# Minibinder mutations against 6-carboxy-5,6,7,8-tetrahydropterin synthase

The target was 6-carboxy-5,6,7,8-tetrahydropterin synthase from Pseudomonadota.

Target sequence: MTLSITKEFRFDAAHFLPTAPKGHPNSRMHGHSFTAAVTLAGAPDPAKGWIRDFADVDAAVADLRARLDHHLLNEIKGLELPTLERLARFIFDELKGALPEIAYVTVSRHSLGESATYRRA

Starting binder: REFYPDPDAPPGDMYEVIDDKSPYKVLLMPYPEDDKWGVLVYDKEKKKSRIEKLDTLEDAKEFADKVLDQ

Co-folded model of the target and the binder:
Amino acid sequence: MTLSITKEFRFDAAHFLPTAPKGHPNSRMHGHSFTAAVTLAGAPDPAKGWIRDFADVDAAVADLRARLDHHLLNEIKGLELPTLERLARFIFDELKGALPEIAYVTVSRHSLGESATYRRA
Amino acid sequence: REFYPDPDAPPGDMYEVIDDKSPYKVLLMPYPEDDKWGVLVYDKEKKKSRIEKLDTLEDAKEFADKVLDQ
């Protein structure tokens, strides 16, 4: 049986889609409030009782959040075409070094009822 | 200038200014943890942005007006 833990964090960022058709709303710069839910999975450590210390998760998330929050996502290397799907993958890839237990990331725009999930296949 | 709610953000959360004649695009974004406001300024020609952090929404609107009046 595999258990999981999840940490959510919120950030506000601007983006536009360079590939959107002329006149499409996404061709113009807009701001969104995003929620990212980062899920780690595995067996808990028998001595500690956790999959991973949430303090470690908090630290990794805080570093990444500082790079995303109040930024234009298009200026971040790897997010030049900042679709919700690519943002979910970006967050996963940026966290996997510090959090090898990471199983998937869901990024949501709750005001629009939209989300994308990236998981390692 | 008119500060329109961003249609993709929660109501009252972010504001955009649309000025097609300006070389800049401006978005107002709150810093709720600090109780402050950010003004994201995108230079359309240089394709670069910066953000300024202001104490109040009124200060942010004034800063945005000055940027757009250039």

All structures and binding changes below were predicted computationally, not observed in experiments.

## Round 1: Asp6Ala and Pro30Leu

Binder loop residue Asp6 lay against target His30 and Gly31, hydrogen-bonding to the latter's backbone; strand residue Pro30 bonded through its backbone to target His70. Once Asp6Ala and Pro30Leu were introduced, the design was predicted to bind more tightly, and both were kept.

Ala6 only grazed Gly31, Leu30 retained the backbone bond, and binder Asp8 gained a backbone pairing with target Ser33. The loop may have settled better, though neither mutation was tested alone.

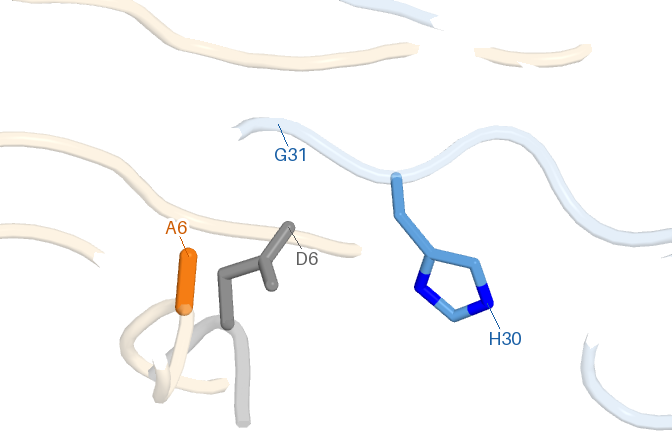
Asp6Ala beside target His30 and Gly31, with the old side chain gray, the new one orange and target residues blue. The close-ups each come from a single predicted structure, whose polar contacts are dashed; some don't hold up in repeat predictions, and the text doesn't count them.

## Round 2: Met14Val and Tyr31Trp

Binder loop residue Met14 covered target Asp12, Gly31 and His32, while strand residue Tyr31 leaned on target His70. The variant's modelled grip loosened, and it was dropped.

Trp31 still met His70, but Val14 merely brushed Gly31, suggesting that valine was too short for this patch.

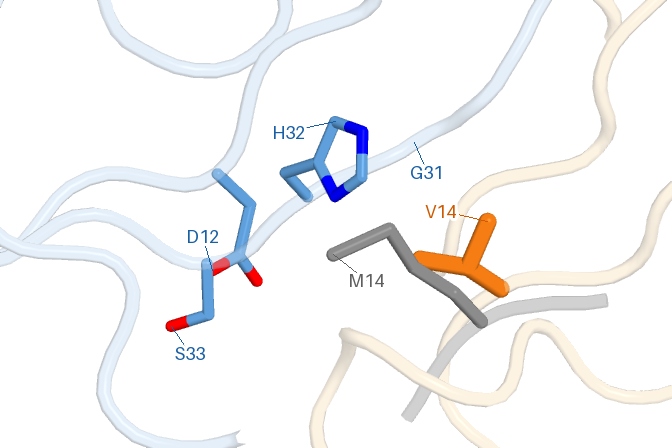
Met14Val with target Asp12, Gly31, His32 and Ser33.

## Round 3: Asp13Arg and Asp35Gly

Binder loop residue Asp13 sat near the like-charged target Asp12; strand residue Asp35 had no lasting contact. The variant's predicted engagement intensified, and both mutations were carried forward.

Arg13 formed a salt bridge with Asp12, while Gly35 stayed uninvolved. Relief of charge repulsion was the likeliest explanation.

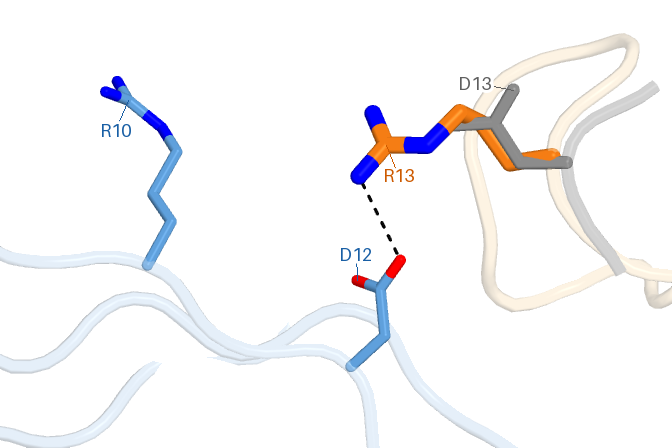
Asp13Arg near target Arg10 and Asp12.

## Round 4: Pro7Asp and Arg13Ile

Binder loop residue Pro7 grazed target Ser111, and Arg13 paired with target Asp12. Together, the mutations had a neutral influence on computed binding and were not kept.

Asp7 remained marginal, and Ile13 gave up the salt bridge. Avoiding a negative charge at position 13 may therefore have mattered more than supplying a positive one.

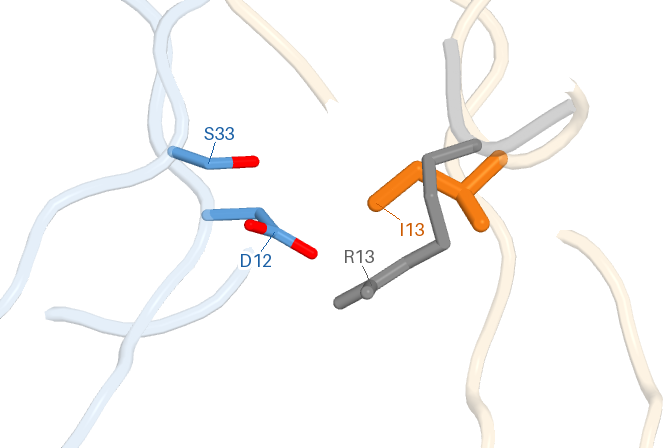
Arg13Ile with target Asp12 and Ser33.

## Round 5: Asp8Pro, Ile18Val and Tyr42Arg

In the binder's loop, Asp8 hydrogen-bonded to target His32, Ser33 and Ser111, and Ile18 brushed target Arg28. Strand residue Tyr42 covered target Phe16, Met29 and Leu72. With all three mutations, predicted binding appeared unaffected, and none was retained.

Pro8 rested on target His30 and His32, Val18 lost contact, and Arg42 kept tyrosine's partners. Arginine's long hydrocarbon stem plausibly stood in for the ring.

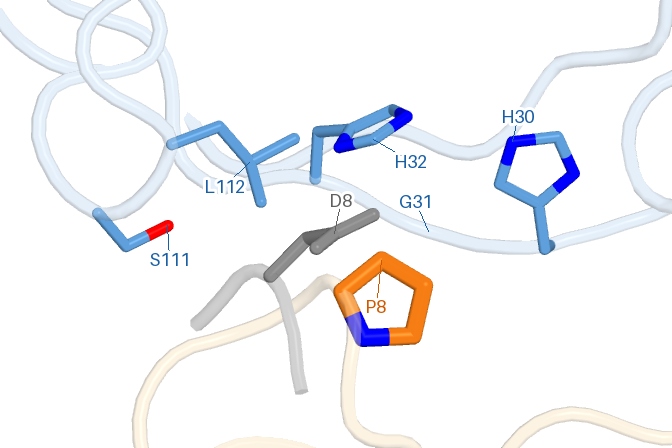
Asp8Pro among target His30, His32, Ser111 and Leu112.

## Round 6: Glu33Met and Ser49Arg

Binder loop residue Glu33 formed a salt bridge with target Arg65; strand residue Ser49 touched target Leu72 and hydrogen-bonded to target Glu75. Once both were mutated, the design became a far weaker binder in the model and was discarded.

Met33 lost the bridge, while Arg49 gained one with Glu75 but left Leu72. The new charge pair apparently could not offset the losses.

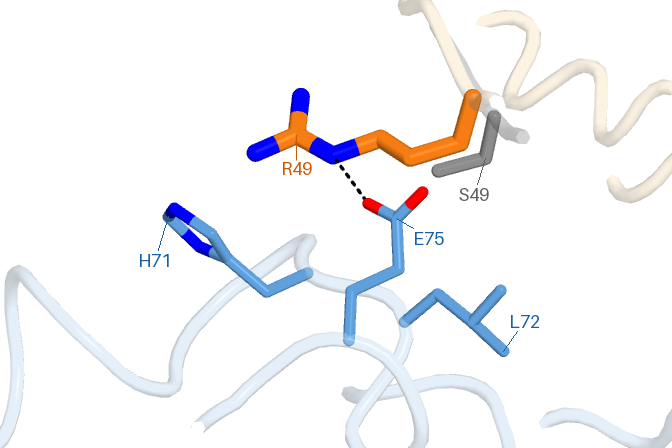
Ser49Arg beside target His71, Leu72 and Glu75.

## Round 7: Pro10Asn and Arg13Lys

Binder loop residue Pro10 skimmed target Ser33, and Arg13 bridged to target Asp12. The variant's predicted grip loosened, so it was set aside.

Asn10 gained a backbone hydrogen bond to Ser33, and Lys13 preserved the bridge. The cost perhaps lay elsewhere, in lost salt bridges to target Arg28 and Arg65.

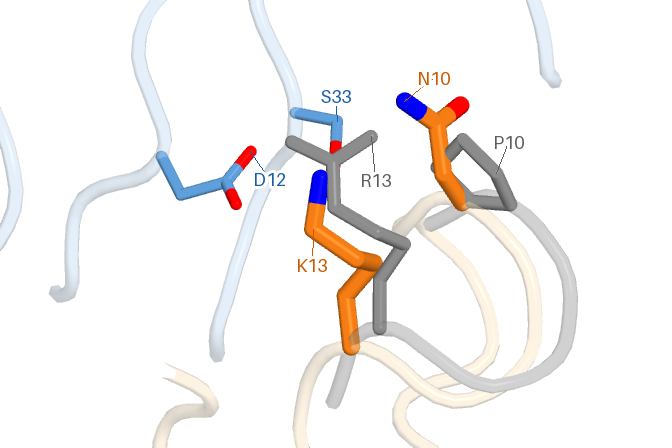
Pro10Asn and Arg13Lys with target Asp12 and Ser33.

## Round 8: Glu16Tyr and Leu27Asp

Binder loop residue Glu16 paired with target Arg28, and strand residue Leu27 sat on target Ala14 and Gly31. Computed engagement faded sharply, and neither mutation was kept.

Tyr16 found no stable partner. Asp27 left Ala14, touched target Met29 and hydrogen-bonded to Gly31's backbone. Losing the glutamate, placing a charge on a nonpolar patch, or both could have been responsible.

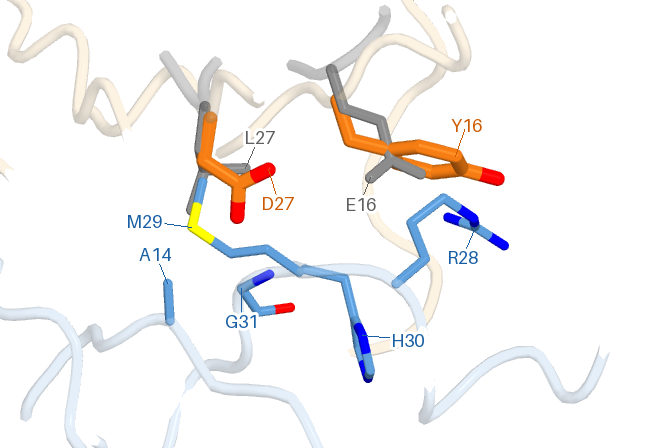
Leu27Asp and Glu16Tyr near target Ala14, Arg28, Met29 and Gly31.

## Round 9: Asp8Asn and Leu40Ile

Binder Asp8 bonded to target His32, Ser33 and Ser111; strand residue Leu40 spanned target Met29 and Leu72. The mutations disfavored predicted binding and were dropped.

Asn8 stayed against target His32 and Leu112 but lost those hydrogen bonds, and Ile40 reached only Met29. Either loss might have contributed.

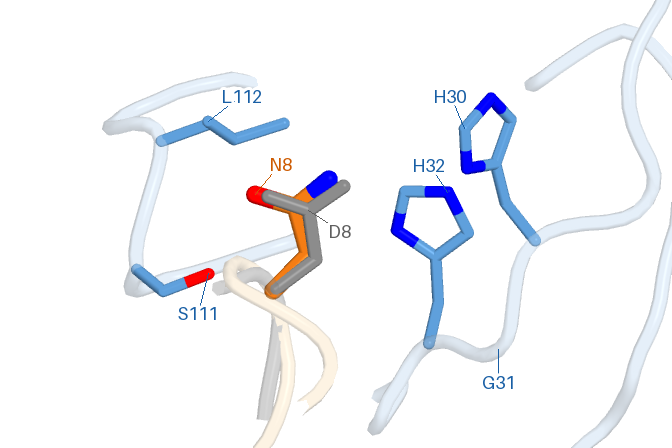
Asp8Asn with target His32, Ser111 and Leu112.

## Round 10: Asp8Ser and Met14Leu

Binder Asp8 and Met14 both lay against target His32. In the presence of these mutations, modelled binding appeared unchanged, and the best design so far stood.

Ser8 preserved the hydrogen bonds to target His32 and Ser33 and added one to Gly31's backbone. Leu14 kept all of methionine's partners, apparently having the reach that valine lacked.

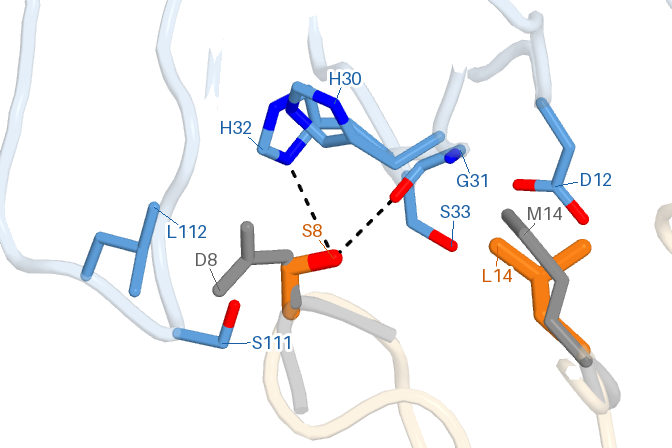
Asp8Ser and Met14Leu beside target Asp12, Gly31, His32 and Ser33.

## Round 11: Met14Asn and Leu30Asn

Binder Met14 covered target Asp12, Gly31 and His32, and Leu30's backbone bonded to target His70. With both asparagines introduced, the binder was predicted to be much weaker, and the pair was rejected.

Asn30 held the backbone bond, but Asn14 touched only Gly31. Position 14 again seemed to need a longer, nonpolar side chain.

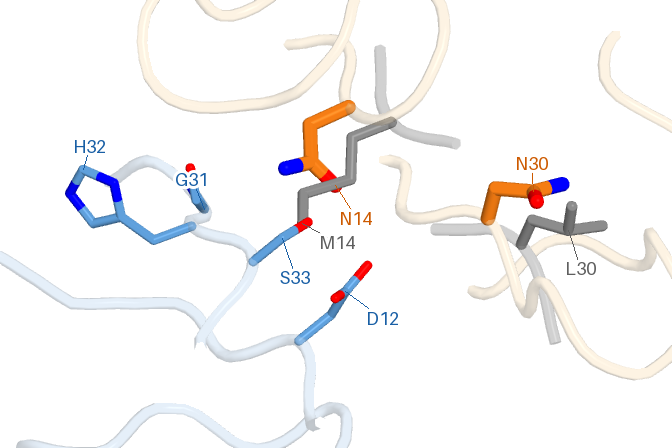
Met14Asn and Leu30Asn, with target Asp12, Gly31, His32 and Ser33.

## Round 12: Asp8Asn, Leu30Glu and Tyr31Val

Binder Asp8 hydrogen-bonded to target His32, while Leu30 and Tyr31 met target His70. The variant's computed grip slackened, and it went no further.

Glu30 and Val31 maintained the His70 contacts. Asn8 kept its backbone bonds but lost the bond to His32. Proline had also lacked that bond without a net penalty, so the contacts offered no clear explanation.

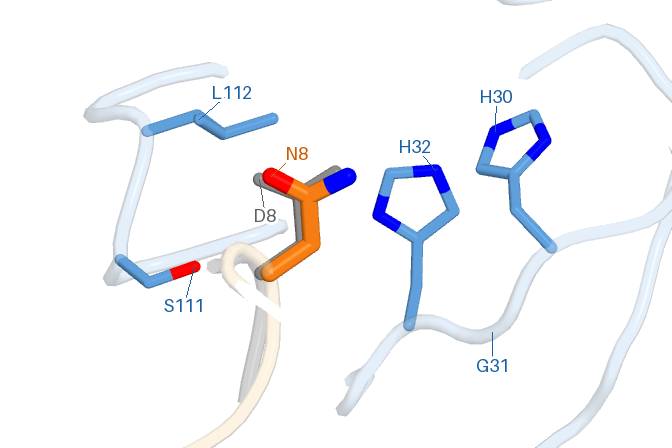
Asp8Asn among target His30, Gly31, His32, Ser111 and Leu112.

## Round 13: Ile18Asp, Lys25Ala and Ile51Gln

Binder Ile18 grazed target Arg28. On the binder's strands, Lys25 touched target Met29 close to the like-charged Arg28, and Ile51 rested on target His70. Predicted engagement intensified, making this the best design so far.

Asp18 made no lasting contact, Ala25 still met Met29, and Gln51 hydrogen-bonded to His70's backbone. Removing repulsion near Arg28 plausibly helped, although that change was not isolated.

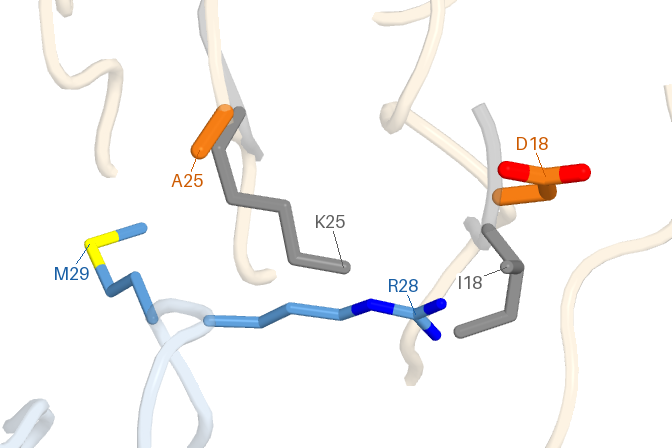
Lys25Ala and Ile18Asp near target Arg28 and Met29.

## Round 14: Pro23Lys and Asp34Thr

Binder loop residues Pro23 and Asp34 had no persistent target contacts. The mutations were neutral for modelled binding and were not adopted.

Neither replacement engaged the target, which probably explained the result.

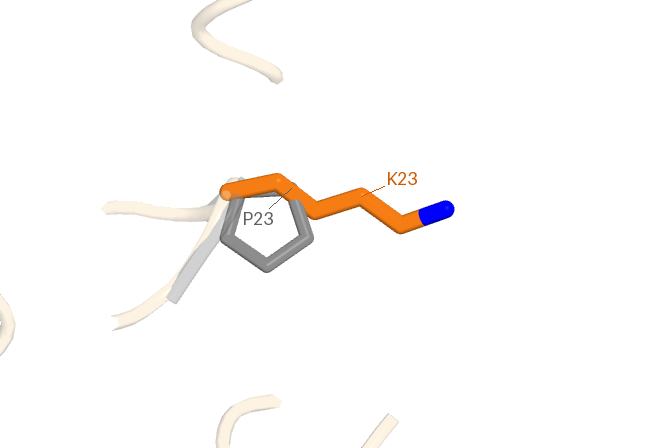
Pro23Lys, with no target residue close enough to draw.

## Round 15: Asp20Ser and Met29Phe

Binder loop residue Asp20 formed a salt bridge with target Arg28; the binder's own Met29, on a strand, touched target His70. With both mutations present, predicted binding appeared unaffected, and neither was kept.

Ser20 lost the bridge, while Phe29 reached target Asp12 as well as His70. The effects may have been small or offsetting.

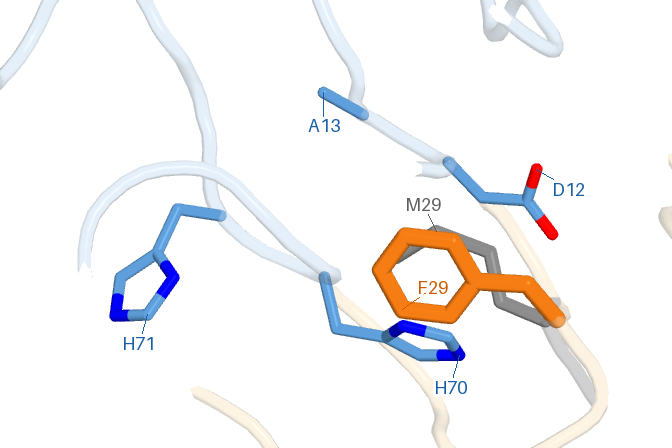
Binder Met29Phe beside target Asp12, Ala13, His70 and His71.

## Round 16: Asp20Ser and Gln51Ile

Binder Asp20 paired with target Arg28, and Gln51 bonded to the backbone of target His70. Once mutated, the binder was predicted to be neither tighter nor weaker, so the best design so far remained.

Ser20 only skimmed Arg28, Ile51 lay against His70, and binder Ser49 regained target Leu72. Nonpolar contact seemed an adequate substitute for glutamine's hydrogen bond.

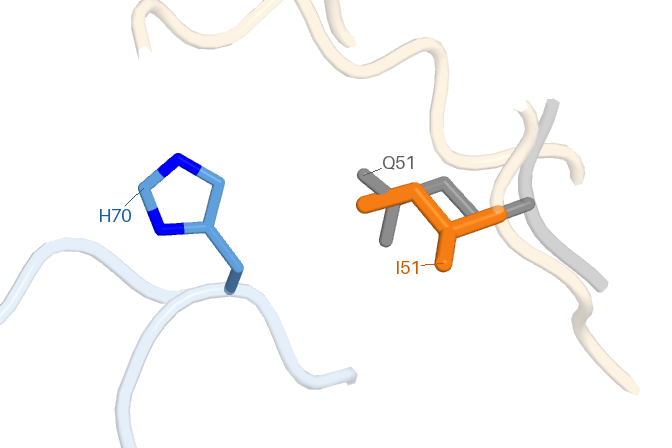
Gln51Ile beside target His70.

## Round 17: Asp8Ile, Glu16Asp and Lys48Met

Binder Asp8 hydrogen-bonded to target His32, Ser33 and Ser111, and Glu16 now bonded to target Gly31's backbone. Strand residue Lys48 grazed target Glu75. The variant's modelled grip loosened greatly, and it was discarded.

Ile8 lost the side-chain bonds and Ser33 pairing, Asp16 only brushed target His30, and Met48 remained peripheral. The loop's lost hydrogen bonds were the probable cause.

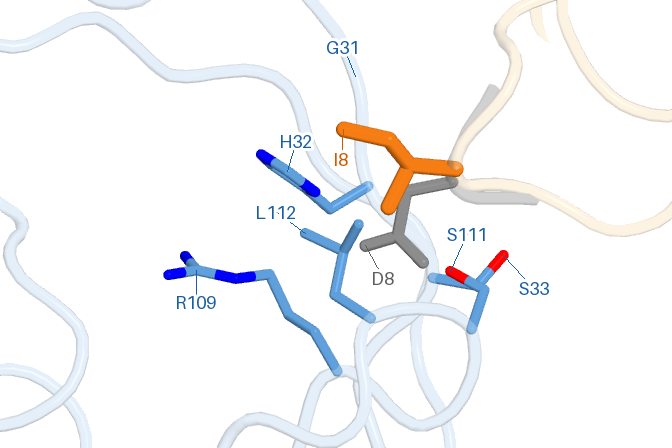
Asp8Ile among target His32, Ser33, Arg109, Ser111 and Leu112.

## Round 18: Lys21Glu and Asp65Asn

Binder Lys21, in a loop, and Asp65, in the helix, lacked stable target contacts. Predicted engagement remained steady, and the mutations were left out.

Both replacements likewise found no partner, presumably lying too far from the target to matter.

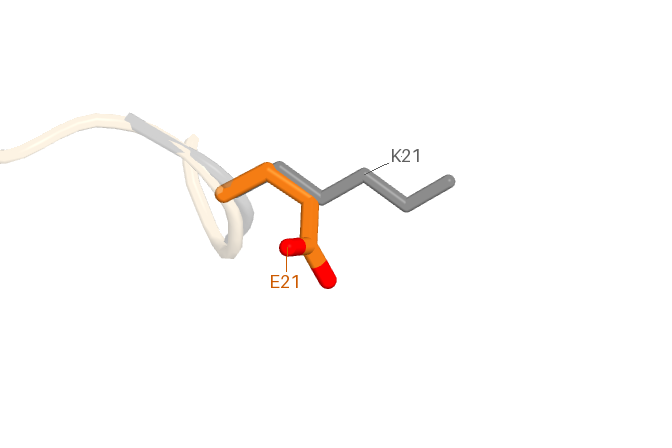
Lys21Glu, with no target residue near enough to show.

## What the predictions favored

The best design overall came from round 13 and was predicted to bind far better than the start. It carried Asp6Ala, Asp13Arg, Ile18Asp, Lys25Ala, Pro30Leu, Asp35Gly and Ile51Gln.

Final binder: REFYPAPDAPPGRMYEVDDDKSPYAVLLMLYPEDGKWGVLVYDKEKKKSRQEKLDTLEDAKEFADKVLDQ

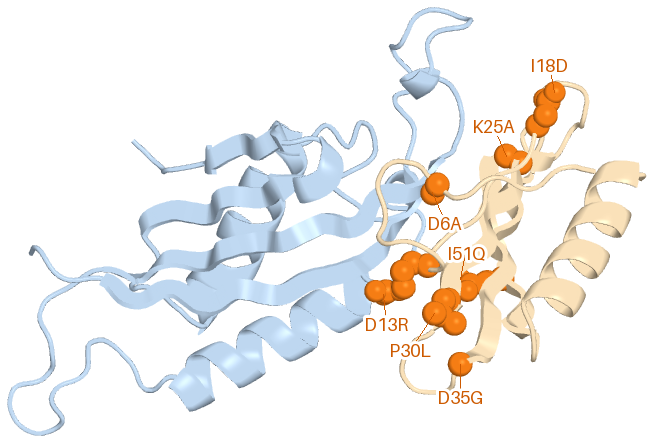
The final complex, with the target pale blue, the binder pale orange and side chains differing from the start as orange spheres.

Because mutations came in groups, individual preferences remained inferences. Around target Gly31 to Ser33, the predictions favored a binder loop with aspartate at position 8 (serine and proline were tolerated), methionine or leucine at 14, and glutamate at 16. They also favored avoiding like charges, with arginine or isoleucine at 13 facing target Asp12, and alanine at 25 near target Arg28.

On the binder's strands, the favored design set Leu27, Leu40 and Tyr42 against the target's nonpolar Ala14, Phe16, Met29 and Leu72. Binder Met29, Leu30, Tyr31 and either glutamine or isoleucine at 51 surrounded target His70, while the small, polar Ser49 bonded to target Glu75.

The predictions argued against variants carrying asparagine or isoleucine at binder position 8, shorter side chains at 14, tyrosine or aspartate at 16, aspartate at 27, polar residues at 30, or arginine at 49 combined with loss of Glu33.